A surface that mixes carboxylates, small hydroxyl groups and exposed backbone with hydrophobic side chains poses an awkward problem: a binder must cover the greasy parts without leaving the polar groups stripped of water and short of partners. This site, on a GIY-YIG domain-containing protein from Archaeoglobaceae, was such a surface, built from helices and a stretch of loop. All the structures and effects described here came from a predictive model rather than measurement, and real binding may differ.

The target sequence was: MYSCEHKDSGKKEWLPSYNYILRLHTYCGSCGTVKNVTTDRGRGIGYFSNVLSRMRAHLERKGYKVGRAQIRLVLLEFESSGFADPYSVSFSQQKEVFAAIVRKYVKVTKGYVMGFME

The starting binder was a nanobody (VHH), numbered here sequentially along its chain: QVQLQESGGGLVQAGGSLRLSCAASGYTVSKYNNGWYRQAPGKEREFVAAILVSGVLNYADSVKGRFTISRDNAKNTVYLQMNSLKPEDTAVYYCAATELGRYGRTYWGQGTQVTVSS

Predicted structure:
């Protein structure tokens, strides 16, 4: 039975996946079958929205109020920063900028915010 | 209509300093994410520094510790203080301003030449 050995590396492309993580897809140059899928780089804006939602919920369970206006400002500022683009920045860069923005609007430590991003 | 005007570029010896200015009109600098980018001949435009609406600062690794971005809201102007200049810093420097939001537009100045001689 004839089969492709997948030795020829072909097209590569970054595709979004569940949880807004970009993954590198490498296709076999001979048959077009996907050879490799790896996680890499940045996260989409939905990831950071989810981080804020979980952080807000955790703070509210502890009796602290975090307004929706503050959360909206964090996302708007981050989205407009150029560091929310998962195709051109690393997750490490995103985390640093995002956490810095959160701390301007919400009184929390850097370590607390970083704990929601892993 | 949004307009950005760079100034302060020129020729300087390695180890020297320059301060770039970006005078803005048609918007309030404190309400936009502001940044500096540079482009050397034959290279892609690259990020240099940003000052976000919240006051969060970010720098490219290559300029960290040598360059400082700031803004003067009274003069509606953004600055880039460049110290310990290297020949590798030679480029056209562009200021940019980005409206907050998913569809926020980015406005660019015309650029100012910085040349660092050895």
């Amino acid at each position: 039975m004839y089969s492709c050995e997948h030795k020829d590396s072909g097209k590569k492309e970054w595709l979004p996946s569940y949880n807004y993580i970009l993954r590198l897809h490498t296709y076999c140059g001979s048959c077009g079958t996907v050879k490799n899928v790896t996680t890499d780089r940045g996260r989409g804006i939905g990831y950071f929205s989810n981080v804020l939602s979980r952080m807000r919920a955790h703070l509210e369970r502890k009796g602290y109020k975090v307004g929706r206006a503050q959360i909206r400002l964090v996302l708007l500022e981050f989205e407009s920063s150029g560091f929310a683009d998962p195709y051109s920045v690393s997750f490490s860069q995103q985390k640093e900028v995002f956490a810095a923005i959160v701390r301007k609007y919400v009184k929390v430590t850097k370590g607390y915010v970083m704990g929601f991003m892993e | 209509q949004v307009q950005l005007q760079e100034s302060g570029g020129g020729l300087v010896q390695a180890g020297g300093s320059l301060r770039l200015s970006c005078a803005a009109s048609g918007y309030t600098v404190s309400k936009y994410n502001n940044g500096w980018y540079r482009q050397a001949p034959g290279k892609e435009r690259e990020f240099v520094a940003a000052i976000l609406v919240s006051g969060v600062l970010n720098y490219a690794d290559s300029v960290k510790g040598r360059f400082t971005i700031s803004r003067d809201n009274a003069k509606n102007t953004v600055y880039l203080q460049m110290n310990s200049l290297k020949p590798e810093d030679t480029a056209v420097y562009y200021c940019a301003a980005t409206e907050l939001g998913r569809y926020g537009r980015t406005y660019w100045g015309q650029g100012t030449q910085v040349t660092v001689s050895s």

In the starting model, N33 in the binder's CDR1 hydrogen-bonded to the backbone of target E77 and S80. From CDR2, S54 bonded to target E77, while L52, V56 and N58 lay across the patch around target V97 and I101. Framework F47 rested against target F83, and the backbone of E99 in CDR3 bonded to target S80. Each candidate was made from the best design so far, the parent sequence.

The first candidate carried N33I/L52T/E99R. These mutations replaced the asparagine bonded to the target backbone, the leucine lying against target E77, S81 and I101, and the glutamate whose backbone held target S80. Computed binding went down sharply, and the nanobody could no longer be placed reliably. Isoleucine cannot reproduce an amide's hydrogen bonds and threonine offers less nonpolar surface than leucine, so either loss could have mattered, as could the charge reversal.

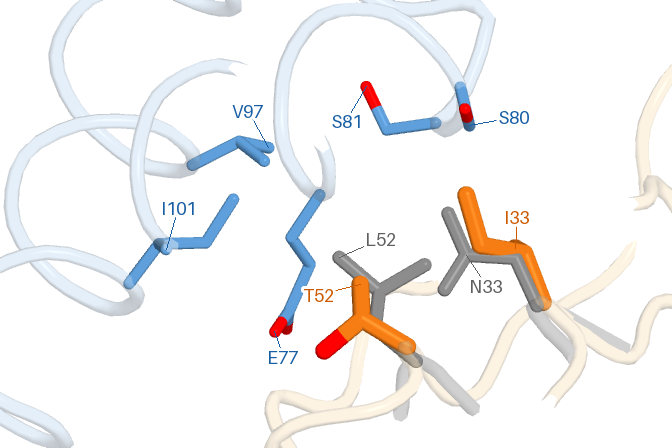
L52T and N33I are shown beside target E77, S80, S81 and I101, with old side chains gray, new ones orange and target residues blue. Only one of the repeated predictions is pictured each time, with dashes for its possible hydrogen bonds; the text follows the consensus of the predictions, so the two can differ.

N33Y changed only the CDR1 asparagine, which had leaned on target S80 as well as bonding to the backbone there and at E77. The candidate ranked far lower and gave no trustworthy complex. A tyrosine ring probably could not fit where a compact amide had reached the target's main chain.

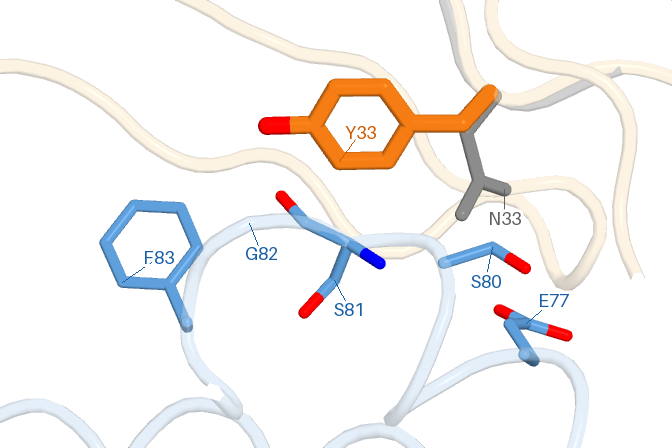
N33Y is shown with target E77, S80, S81, G82 and F83.

In CDR2, V53K replaced a valine that only grazed target E77 and Y105. Predicted affinity was higher, and this became the parent sequence. The lysine remained peripheral, brushing target L73, E77 and Y105. A positive charge near E77 may have helped, but such light contacts did not really explain the gain.

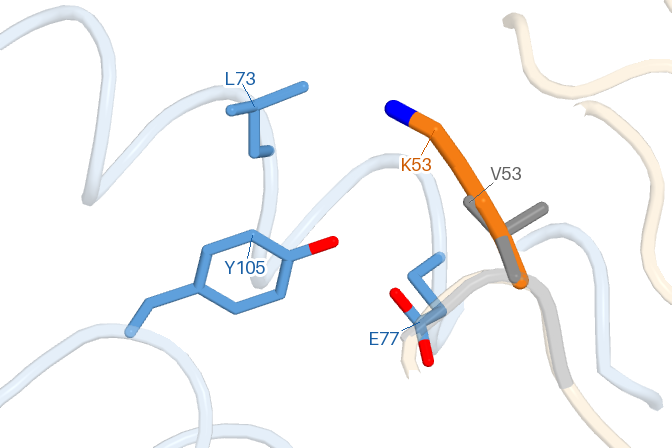
V53K is shown with target L73, E77 and Y105.

Next came N58T/T98R. In the parent sequence, N58 lay against target F83 and V97 and hydrogen-bonded to Q93, while binder T98 touched target S80. The modelled interaction got stronger, and both mutations were carried forward. T58 kept the contacts with F83 and V97 without the bond to Q93, and R98 still rested on S80. Threonine's methyl group may have suited the hydrophobic patch, and arginine may have complemented the nearby target acids E77 and E79, although no salt bridge was seen. Neither mutation could be credited alone.

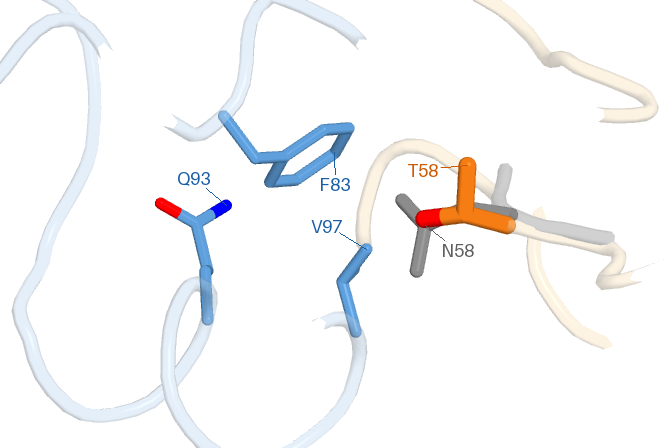
N58T is shown with target F83, Q93 and V97.

L52Y/G101Y put tyrosines in place of the leucine against target E77, S81 and I101 and a CDR3 glycine whose backbone bonded to target S80. This candidate was far inferior by the score, with no dependable binding geometry. Both mutations added bulk where the chains already met, which made crowding a plausible cause.

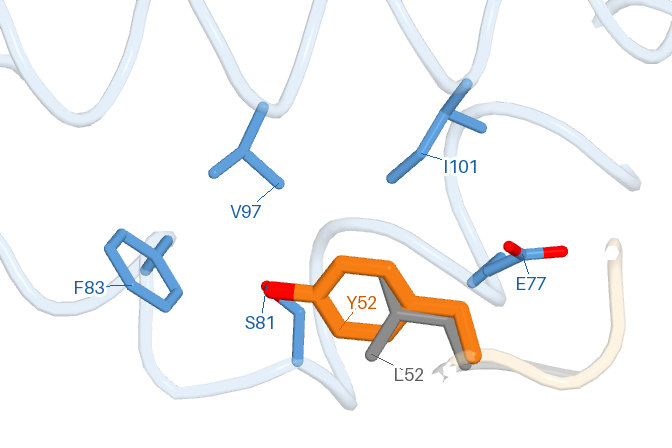
L52Y is shown with target E77, S81, F83, V97 and I101.

L52F/S54A/G101E altered the same leucine and glycine along with S54, which bonded to target E77 through both hydroxyl and backbone and sat against target K104 and Y105. Predicted affinity was much lower, and the new contacts could not be read. Alanine necessarily gave up the hydroxyl, but a rigid ring at position 52 or an added carboxylate near the acidic target helix could also have been responsible.

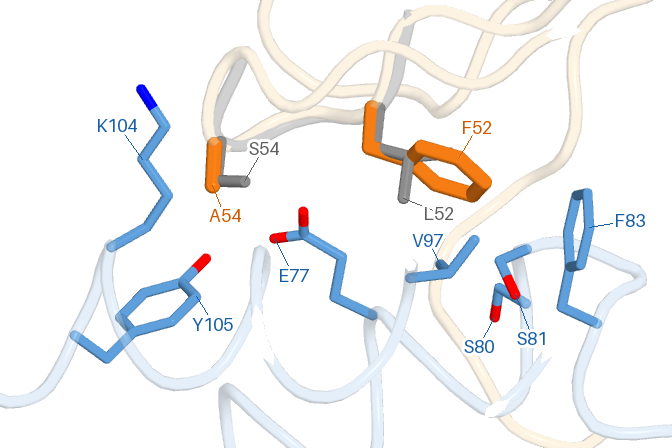
L52F and S54A are shown with target E77, S81, F83, K104 and Y105.

With G55S/L100F, the mutations fell on a CDR2 glycine that skimmed target K104 and a CDR3 leucine lying on target L76, E77 and S80. The modelled interaction got much weaker, and the docking became uncertain. Serine may have restricted a turn that relied on glycine's flexibility, or the flat phenyl ring may have fitted the helix less well than leucine.

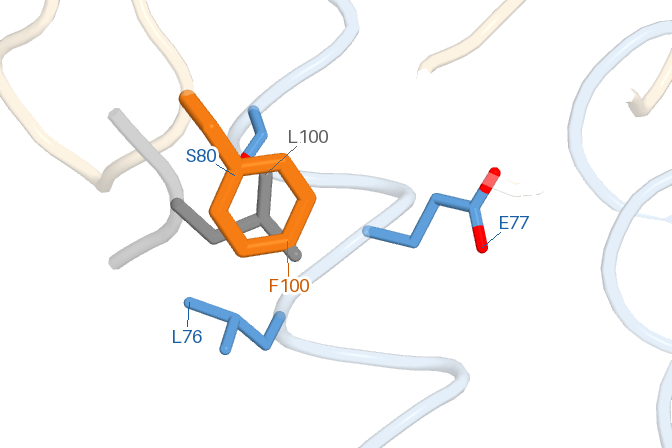
L100F is shown with target L76, E77 and S80.

V56A/L100V/R102Q shortened each side chain it changed. V56 had covered target A100, I101 and K104, binder L100 had lain along target L76, E77 and S80, and R102 had touched target E79. Computed binding fell steeply, leaving no credible pose. Lost hydrophobic surface and the removal of a positive charge beside E79 were both reasonable explanations.

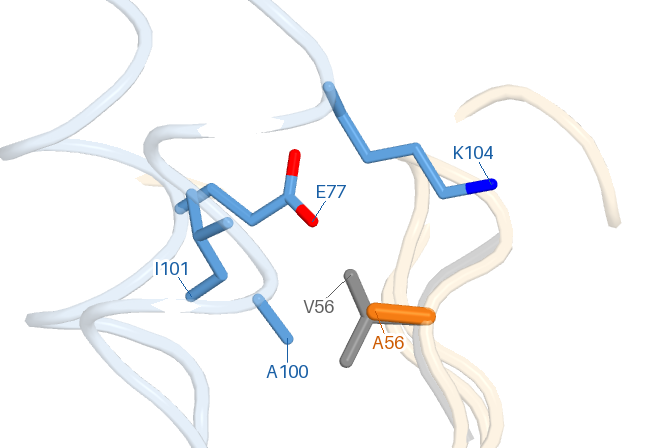
V56A is shown with target E77, A100, I101 and K104.

S54T/L100I/G101L changed the serine bonded to target E77, the CDR3 leucine on the same helix and the glycine bonded to target S80. It ranked far below the parent sequence, and its placement was unresolved. Threonine and isoleucine look like conservative replacements, but both branch close to the backbone and may have been awkward in a close fit. Giving position 101 a side chain could equally have displaced the loop.

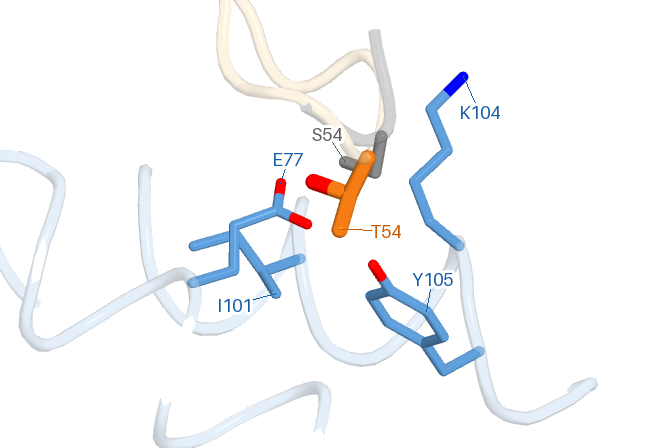
S54T is shown with target E77, I101, K104 and Y105.

In L52D/G101P, aspartate replaced the leucine on target E77, S81 and I101, and proline replaced the glycine bonded to target S80. Predicted affinity dropped a long way, with no reliable interface to inspect. The aspartate would have put a negative charge between a glutamate and a hydrophobic side chain, while proline, which lacks a backbone NH, may have reshaped CDR3.

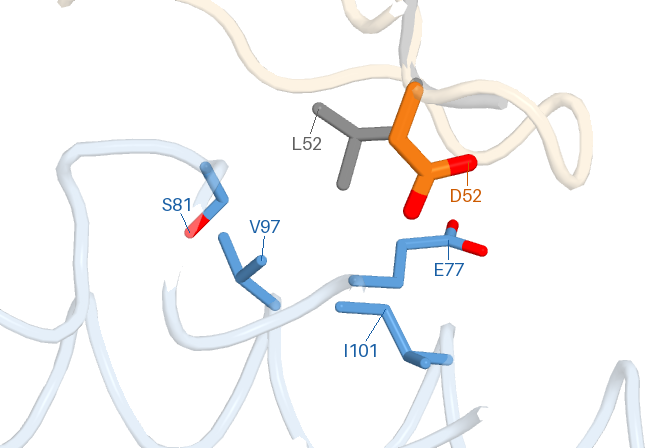
L52D is shown with target E77, S81, V97 and I101.

N33K/V56T exchanged the amide bonded to the backbone of target E77 and S80, together with the valine over target A100, I101 and K104. By the score it was greatly inferior, and no clear binding mode emerged. Lysine was probably a poor geometric substitute for asparagine, and threonine, although shaped like valine, would have brought a hydroxyl into a largely nonpolar contact.

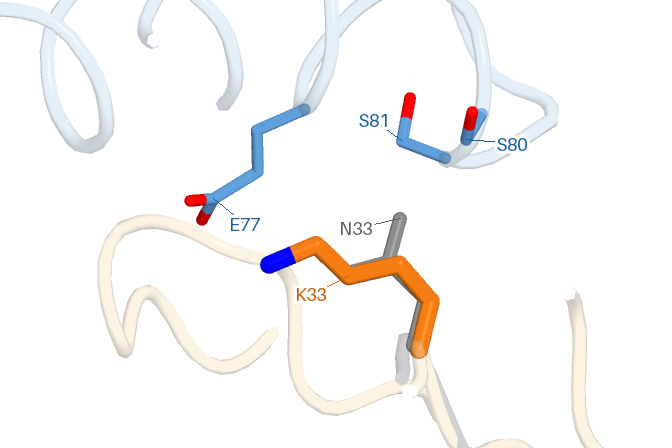
N33K is shown with target E77, S80 and S81.

The following candidate was K53I/T58N/L100I. K53 had brushed target L73, E77 and Y105, T58 had sat on target F83 and V97, and L100 had met target L76, E77 and S80. Computed binding went down heavily, and the arrangement of the chains was uncertain. Asparagine at position 58 had supported a defined complex earlier, so suspicion fell more on the isoleucines, though neither was tested alone.

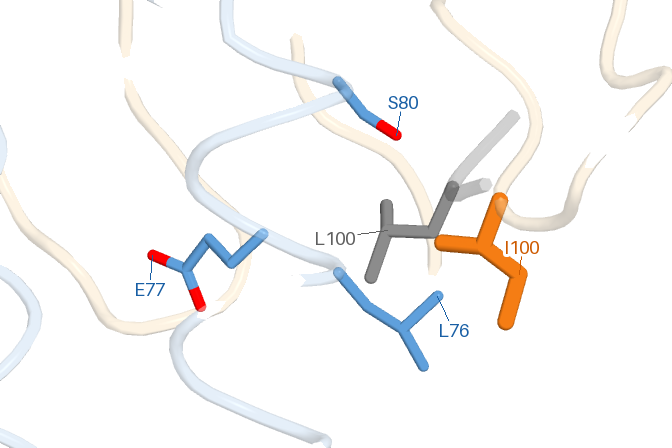
L100I is shown with target L76, E77 and S80.

L52Y/T58W/G101N enlarged the leucine beside target I101, the threonine on target F83 and V97, and the glycine bonded to target S80. The modelled interaction became far weaker, without a convincing pose. Aromatic rings can seem natural partners for a hydrophobic patch, but here they may have held the surfaces apart, and the lost glycine may have added to the cost.

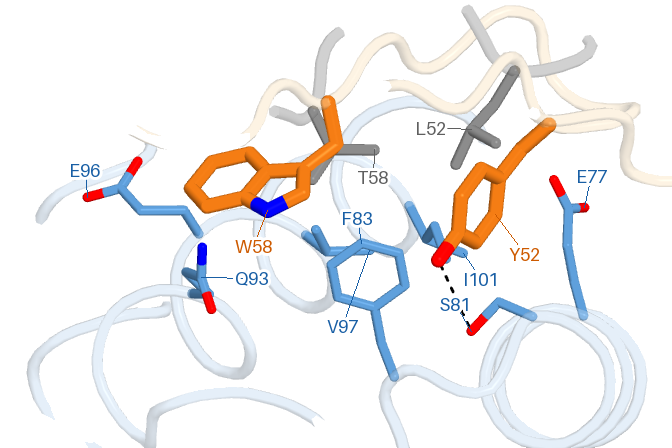
L52Y and T58W are shown with target E77, S81, F83, Q93, V97 and I101.

S54K altered just the serine that bonded to target E77 and lay against target K104 and Y105. This candidate ranked much lower and could not be docked with any certainty. Although lysine might have paired with E77, the position apparently called for a small hydrogen-bonding group, and a long cation would also have been close to target K104.

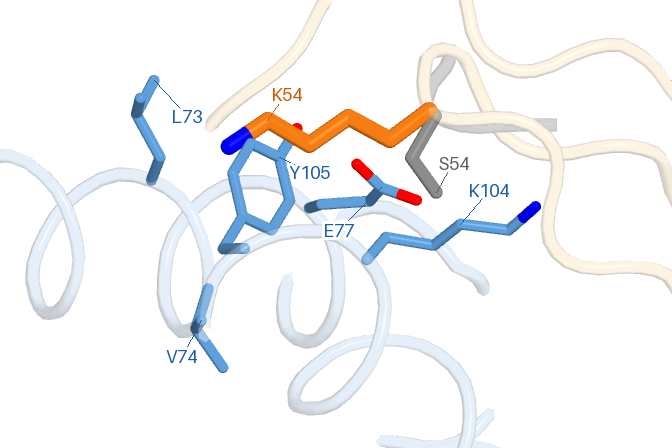
S54K is shown with target L73, V74, E77, K104 and Y105.

K53V restored the original valine in place of the lysine that lightly touched target L73, E77 and Y105. Predicted affinity was essentially unchanged, and the parent sequence kept its lysine. The valine grazed E77 and Y105, while binder L100 lost its contact with target E77. Whatever advantage lysine had offered earlier was not evident once T58 and R98 were present.

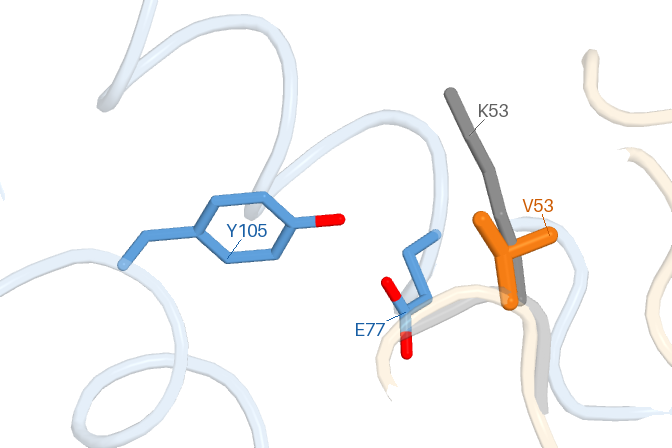
K53V is shown with target E77 and Y105.

K53V/Y103S/T106P combined that reversion at the rim with mutations of CDR3 residues that had made no consistent contact with the target. Computed binding went up, and the candidate became the parent sequence. S103 now lay against target E79, P106 still had no stable contact, V53 only skimmed target E77, and binder L100 no longer rested on target S80. Since the reversion alone had been neutral, the gain probably came from CDR3. Serine may have allowed a closer approach to E79, or proline may have steadied the loop, but their effects were not separated.

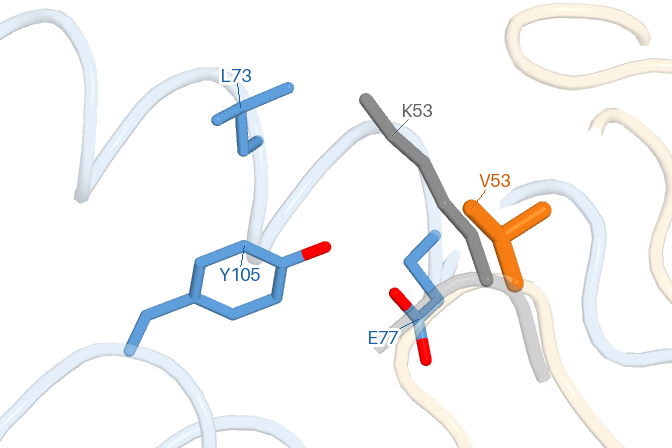
K53V is shown with target L73, E77 and Y105.

On this background, N33P replaced the asparagine that still touched target S80 and bonded to the backbone of E77 and S80. The result was far inferior by the score, and its contacts were too uncertain to interpret. Proline has no hydrogen-bond donor to offer the target backbone, and its ring may also have distorted CDR1.

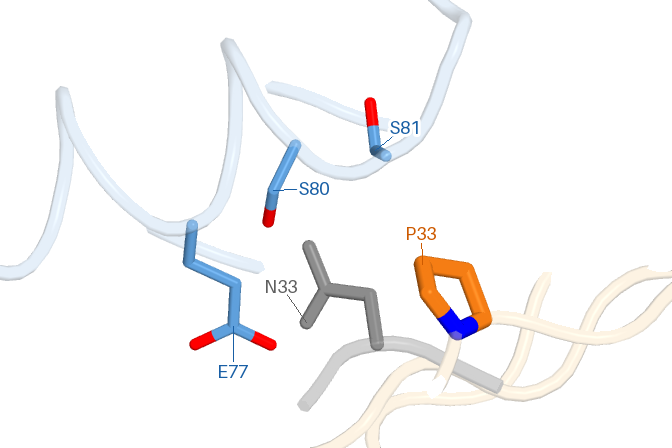
N33P is shown with target E77, S80 and S81.

L52N substituted an amide of similar size for the leucine against target E77, S81 and I101. The modelled interaction weakened greatly, and no well-defined complex remained. With little change in bulk, this suggested that position 52 needed nonpolar character, in keeping with the earlier threonine and aspartate candidates. The aromatic candidates hinted that shape mattered too.

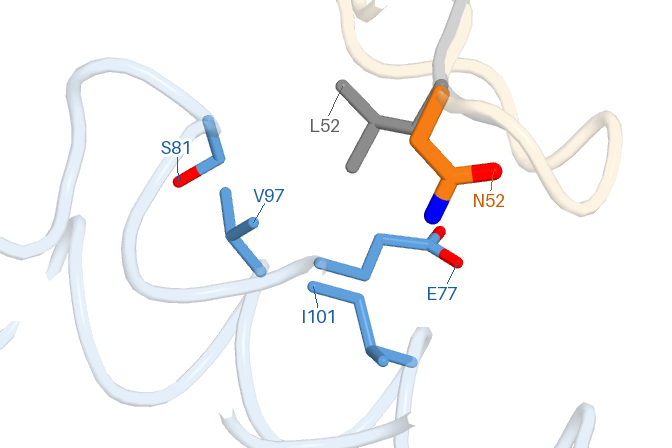
L52N is shown with target E77, S81, V97 and I101.

S54Y/V56W/L100N replaced the serine bonded to target E77, the valine on target A100, I101 and K104, and the CDR3 leucine, which by then rested only on target E77. Predicted affinity was far lower, with no secure placement of the nanobody. The large rings probably crowded CDR2 against the target helix, though making position 100 polar could have contributed.

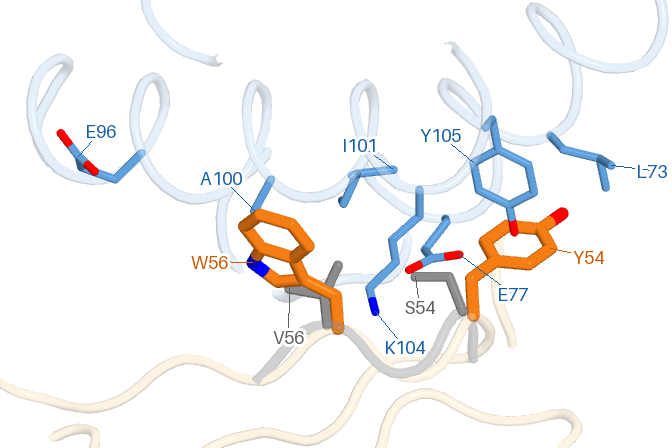
V56W and S54Y are shown with target E77, A100, I101, K104 and Y105.

The best design overall was the one produced by K53V/Y103S/T106P. It differed from the start by N58T/T98R/Y103S/T106P, ranked far higher than the starting nanobody and had a confidently predicted interface.

Its sequence was: QVQLQESGGGLVQAGGSLRLSCAASGYTVSKYNNGWYRQAPGKEREFVAAILVSGVLTYADSVKGRFTISRDNAKNTVYLQMNSLKPEDTAVYYCAARELGRSGRPYWGQGTQVTVSS

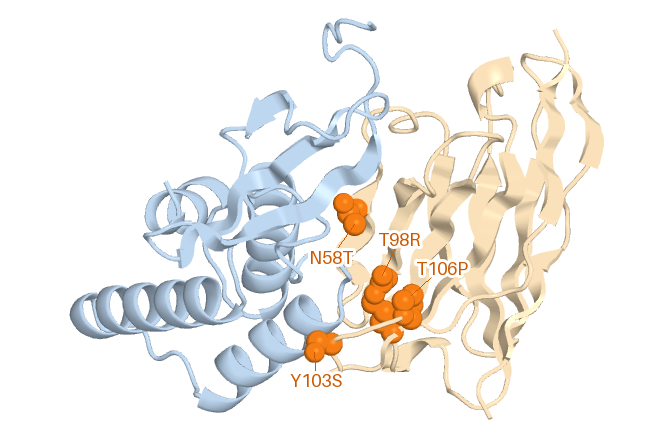
The whole final complex is shown with the target pale blue, the binder pale orange and the side chains that differ from the start as orange spheres.

Taken together, the predictions favored a binder that met target E77 and S80 with compact hydrogen-bonding groups and covered the neighboring hydrophobic patch with modest side chains. The clearest preferences, each supported by a single mutation, were for asparagine at binder position 33 to reach the target backbone, leucine at 52 against target I101, and serine at 54 beside target E77. The favored binder also kept aliphatic V56 and L100 and a glycine at 101, whose backbone bonded to target S80, although these were only ever mutated alongside other residues. Binder F47 lay against target F83 but was never varied.

The room for predicted improvement lay around that core: threonine at binder position 58, over target F83 and V97, together with arginine at 98, and serine at 103, near target E79, together with proline at 106. Position 53 accepted either valine or lysine. The predictions argued against adding aromatic bulk at the close contacts of the CDRs, making position 52 polar, or trading the short hydrogen-bonding side chains at 33 and 54 for long or nonpolar ones.